User: The binding site on this target, a DUF1905 domain-containing protein from Actinomycetes, has a tryptophan on a loop. What is set against it?

Expert: A helical minibinder of 93 residues. Every structure and outcome here is computed, so nothing said about binding is a measurement.

User: The target sequence is: MAEFEVDAPLWLTDNGSWVFLSLPFDLADEIDDLTRGRQGGFGSVRVEVTLGPSTWRTSLFPAKAQETYVLPVKKAVRTAAGVAPGDVVHVRLRLVDA

The starting binder is: QKLSERSRLFLLLANFDPDSEDGKELLKDFEEIVEYGDPSGFYKYLTKKEREAFLEFIKLYRKEFKQEMKIYSLEEVLEDFIEGFALFLDQNQ

The first step swaps F to W at position 10 and E to R at position 68. How does it compare with the start, our first baseline?

Expert: Predicted affinity falls sharply. The binder's W10 still lies against the target's S17 and loop tryptophan, W18. R68 hydrogen-bonds to the target's S44 but brings positive charge near its R46. Either swap could be responsible, and neither is kept.

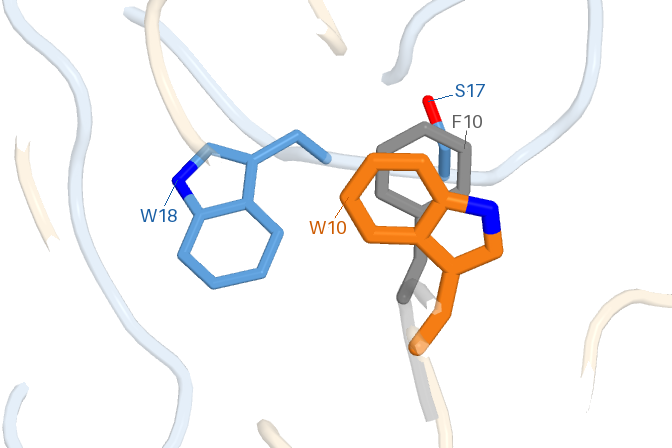
F to W at position 10 beside target S17 and W18, with the old side chain gray, the new one orange and target residues blue. In every panel, a dashed line is a polar contact in that particular model; some don't hold up in repeat predictions, and the text doesn't count them.

User: What about F to L at position 10, L to Y at position 13 and D to E at position 80?

Expert: That is a poorer predicted binder. E80 keeps the salt bridge to target R46 and reaches S44 and F61 too. But the smaller L10 loses target W18, and neighbouring binder residues lose K75, which may outweigh those additions.

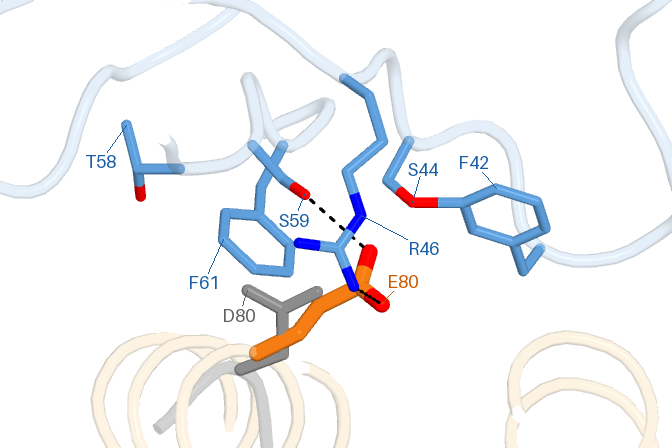
D to E at position 80, with target S44, R46, S59 and F61.

User: And A to E at position 14, D to Q at position 90 and Q to E at position 91?

Expert: Predicted affinity rises, and this becomes the baseline. The binder's E14 adds a salt bridge to target R78. Position 90 previously set an acid near the target's D14, whereas neutral Q90 hydrogen-bonds to that side chain and touches W11. E91 gives up a bond to target Q66 but still holds the backbone of K64 and A65. Better charge matching is a plausible cause, though no swap is isolated.

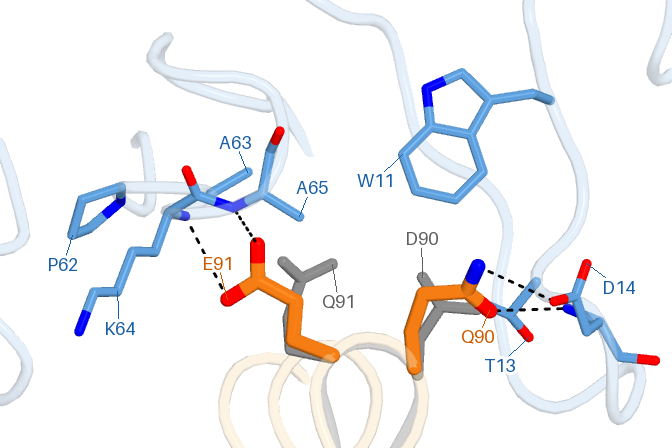
D to Q at position 90 and Q to E at position 91, with target W11, D14, K64 and A65.

User: Next is F to Y at position 10, with I to V at position 82.

Expert: The pair brings a predicted loss. Y10 meets target S17 and W18 as phenylalanine does, while the binder's E14 slips off W18. Neither residue at position 82 makes lasting contact.

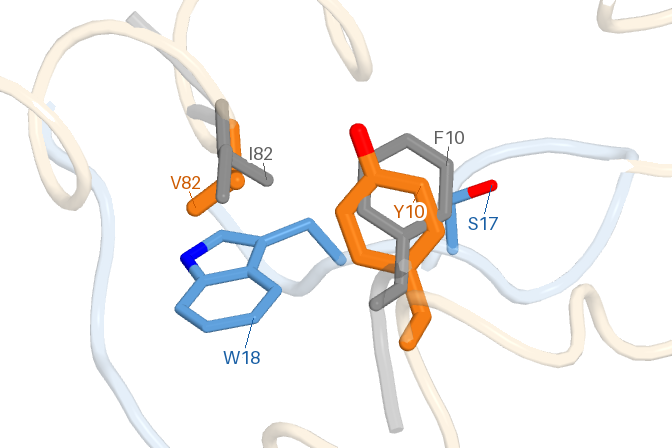
F to Y at position 10 and I to V at position 82, with target S17 and W18.

User: What happens with R to L at position 6, I to V at position 82 and E to N at position 83?

Expert: Predicted affinity decreases. Leucine cannot make the hydrogen bonds that R6 offers the target backbone at G16 and S17. The shorter N83 hydrogen-bonds to target W18 but no longer rests against it. Both changes may contribute.

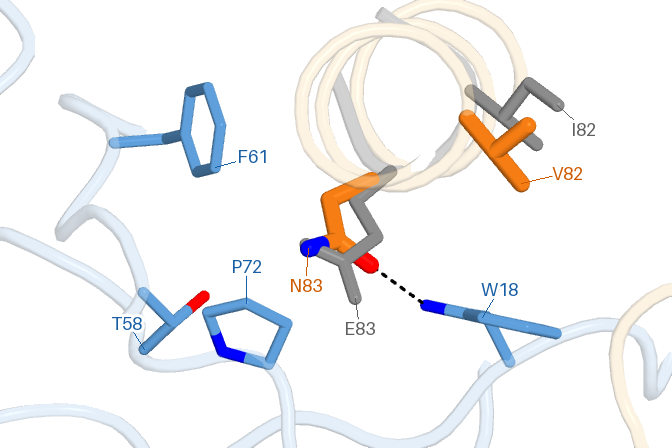
E to N at position 83 and I to V at position 82, with target W18, F61 and P72.

User: And F to Y at position 10 alone?

Expert: It scores below the baseline in the predictions. Contacts with target S17 and W18 persist, so they don't explain the loss. The added hydroxyl may simply be unwelcome here.

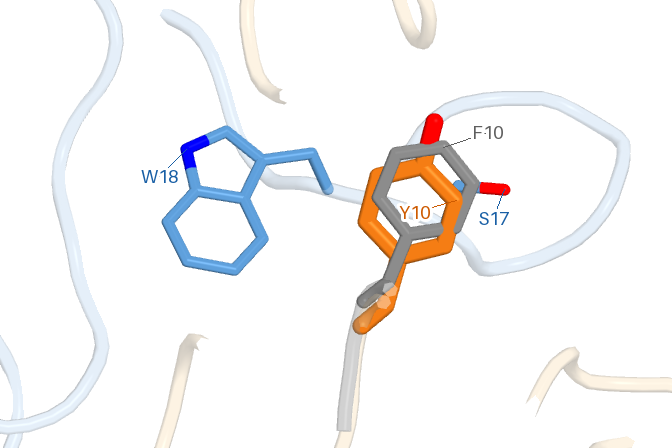
F to Y at position 10, with target S17 and W18.

User: What does I to K at position 71 do?

Expert: It gives a predicted gain and joins the baseline. I71 touches the target's last residue, A98, while K71 has no regular partner. Lysine may suit a position facing water, but the contacts offer no clear reason.

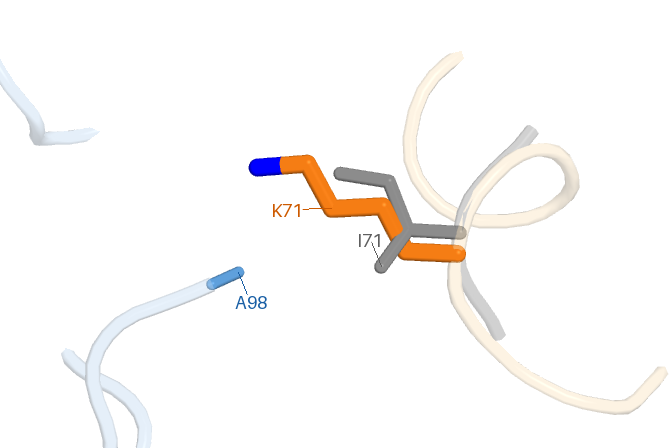
I to K at position 71, with target A98.

User: How about L to Y at position 13, E to D at position 76 and L to Y at position 87?

Expert: Predicted affinity falls. Y13 keeps its contact with target W18, but the shorter D76 loses the salt bridge to R46. Y87 trades target F61 for W11, F20 and a hydrogen bond to Q66, while the binder's E91 loses part of its hold. The missing bridge and the bulkier ring are both suspects.

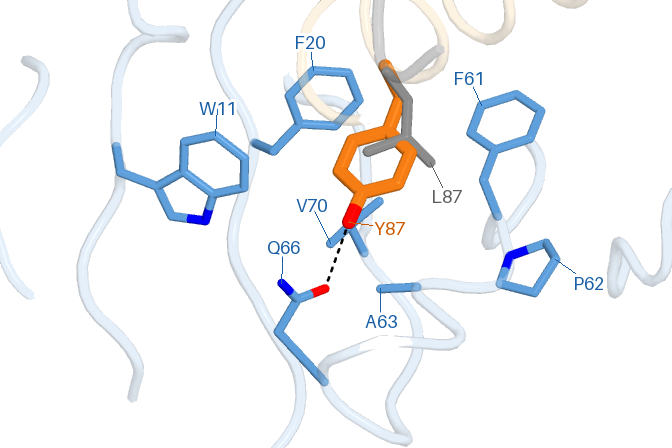
L to Y at position 87, with target W11, F20, F61 and Q66.

User: And R to Q at position 51?

Expert: Predicted affinity is essentially unchanged, so the baseline stays. Neither side chain engages the target, and lost contacts elsewhere with its F42 and K64 make no evident difference.

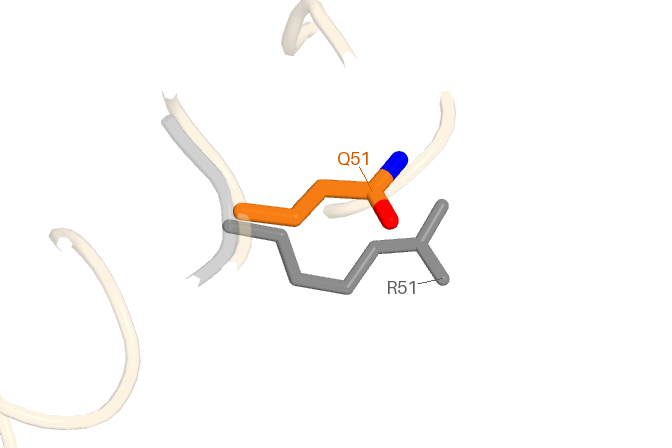
R to Q at position 51, with no target residue near enough to draw.

User: What about R to L at position 6 by itself?

Expert: This is a poorer predicted binder. R6 has no persistent contact in the current baseline, and L6 only grazes target N15 and G16. The binder's E83 and A86 lose interactions with target W18 and F20, respectively, so the effect may be indirect.

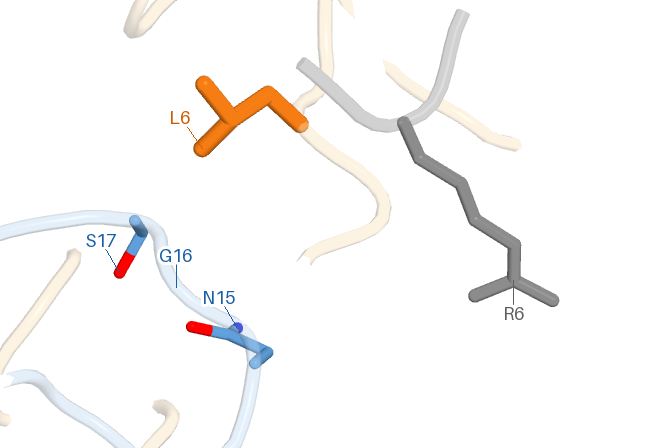
R to L at position 6, with the old binder laid onto the new pose, near target N15, G16 and S17.

User: And E to N at position 83 by itself?

Expert: Predicted affinity decreases. N83 retains the hydrogen bond to target W18 and the contacts with F61 and P72, but stops lying against the tryptophan, as does the binder's E14. This suggests that glutamate's longer chain supplies useful coverage of the ring.

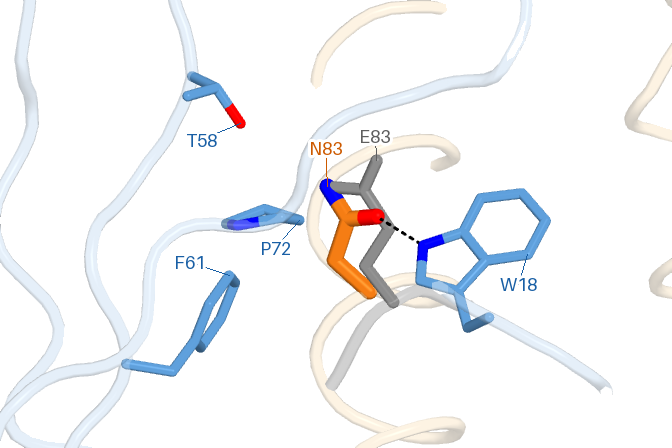
E to N at position 83, with target W18, F61 and P72.

User: The next step has E to K at position 21, E to G at position 64 and I to V at position 82.

Expert: The result is a predicted loss. The binder's E64 rests on target G41 and F42, whereas glycine merely brushes F42 and may loosen the helix. The other swaps lie outside the contact surface, although the binder's F10 also loses target W18.

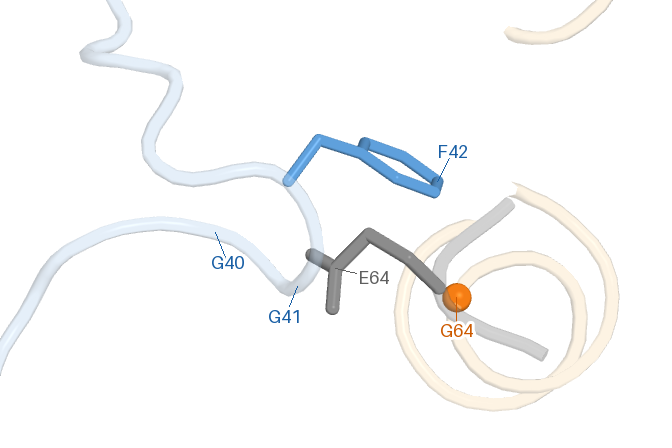
E to G at position 64, with target G40, G41 and F42.

User: What of F to L at position 10, E to F at position 79 and E to W at position 91?

Expert: Predicted affinity falls steeply. W91 reaches target W11 and Q66 but forfeits the backbone hydrogen bonds at K64 and A65. Those target residues lie at the start of a helix, where an acid is often welcome, so this is a plausible cost. L10 still meets target S17 and W18, and F79 loses only a faint contact with K74.

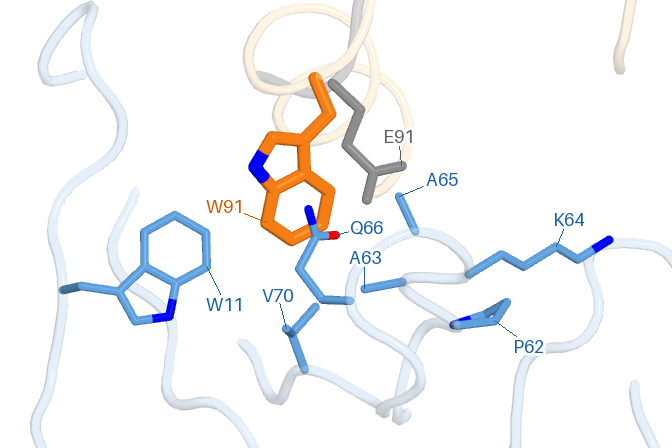
E to W at position 91, with target W11, K64, A65 and Q66.

User: And L to I at position 13, Q to N at position 90 and E to D at position 91?

Expert: That design scores far below the baseline in the predictions. I13 still touches target W18. N90 keeps its bond to the backbone of target D14 but loses that side chain and W11, and D91 only skims the stretch from A63 to Q66. Both are a carbon shorter than before, so reach seems to matter.

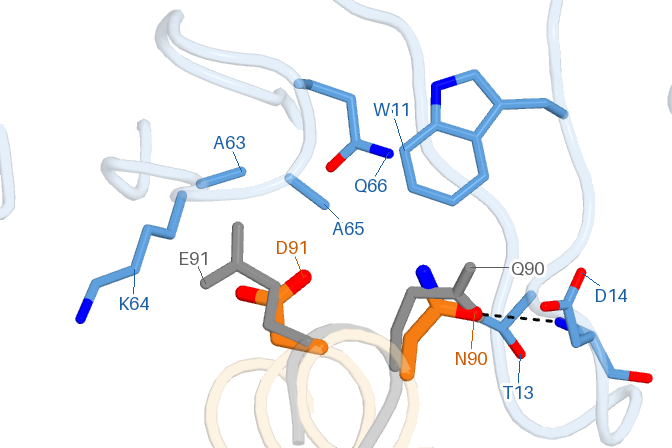
Q to N at position 90 and E to D at position 91, with target W11, D14, K64 and A65.

User: How do E to D at position 68 and A to G at position 86 fare?

Expert: Predicted affinity decreases. D68 exchanges a glancing contact with target S44 for G40 and a backbone hydrogen bond to G41. G86, however, lacks the methyl group that sits against target W18 and F20, which may cost more than the new bond returns.

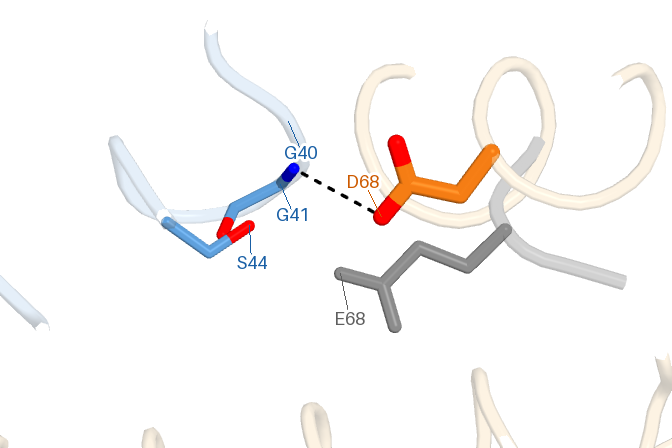
E to D at position 68, with target G40, G41 and S44.

User: Then R to E at position 6 and G to A at position 84?

Expert: This is a better predicted binder, and both swaps enter the baseline. G84 scarcely reaches target F42 and F61, while alanine's methyl settles against both rings and should also favor the helix. Position 6 stays out of contact. That makes A84 the likelier contributor, though it is not tested alone.

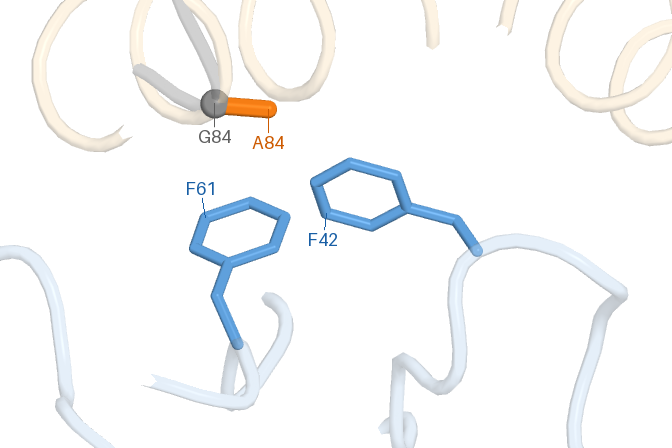
G to A at position 84, with target F42 and F61.

User: What about F to L at position 10, L to I at position 13 and E to K at position 79?

Expert: There is a large predicted loss. L10 keeps its contacts, but I13 comes away from target W18, and K79 places positive charge by target K74. The binder's E14 also loses W18 and its bridge to R78. Poorer packing and repulsion probably combine.

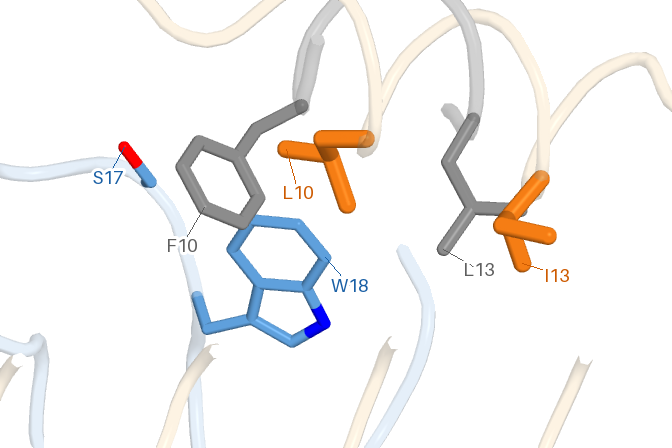
F to L at position 10 and L to I at position 13, with target S17 and W18.

User: And F to Y at position 10, E to R at position 14 and E to L at position 83?

Expert: Predicted affinity falls a long way. The binder's R14 forfeits the salt bridge to target R78 and sits near positive K75, a likely penalty. Y10 and L83 keep their predecessors' partners, though Y10 is already unfavorable alone.

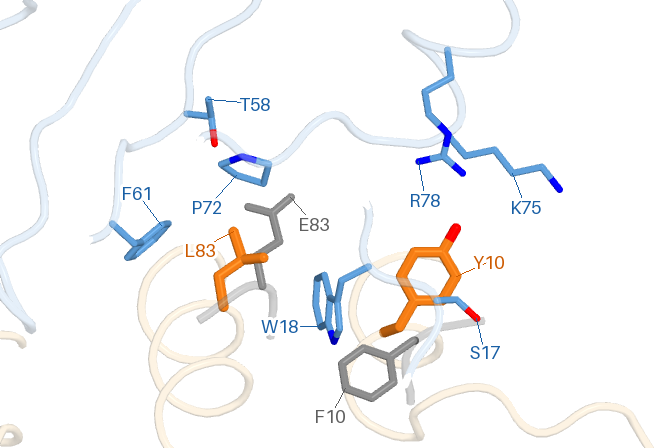
F to Y at position 10 and E to L at position 83, with target S17, W18, F61 and P72.

User: What about E to D at position 14 and E to P at position 83?

Expert: That is a much poorer predicted binder. The binder's shorter D14 still touches target K75 but loses W18 and the R78 bridge. P83 keeps its neighbours and adds target F20, yet proline tends to distort a helix, which may be why A84 loses target F42.

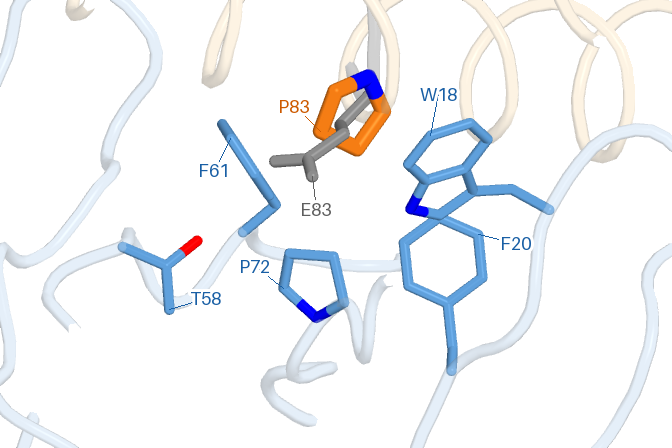
E to P at position 83, with target W18, F20, F61 and P72.

User: Which design is best overall?

Expert: The baseline carrying E6, E14, K71, A84, Q90 and E91. Its predicted affinity is far above the start's, and its interface is modelled with confidence.

Its sequence is: QKLSEESRLFLLLENFDPDSEDGKELLKDFEEIVEYGDPSGFYKYLTKKEREAFLEFIKLYRKEFKQEMKKYSLEEVLEDFIEAFALFLQENQ

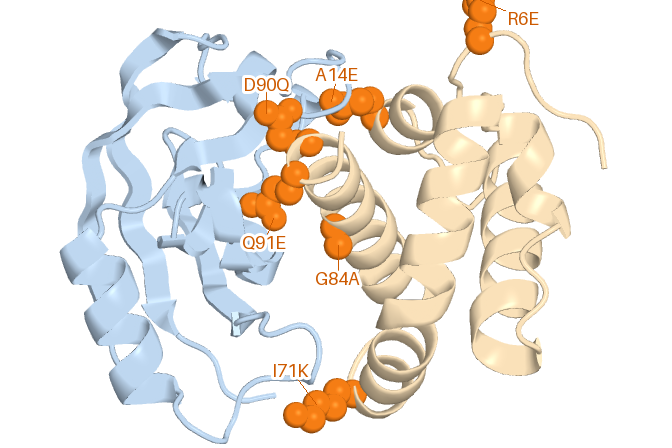
The final complex, with the target pale blue, the binder pale orange and side chains that differ from the start as orange spheres.

User: So what does this target want from a binder?

Expert: The predictions favor surrounding target W18 with the binder's F10, L13, E14, E83 and A86. Nearby, small A84 fits against target F42 and F61, and L87 covers F61, A63 and V70.

They also favor acids opposite the target's arginines, with E14 reaching R78, and E76 and D80 meeting R46. Long polar side chains suit the binder's end: neutral Q90 beside target D14, and E91 at the backbone of K64 and A65. Lysine is preferred to isoleucine at binder position 71.

Avoid tyrosine at binder position 10, leucine at 6 and asparagine at 83, each a predicted loss alone. On the less certain evidence of combined swaps, also avoid shortening positions 14, 76, 90 and 91, adding bulk at 87 or 91, placing positive charge near target R46, K74 or K75, and putting glycine or proline into the contacting helices.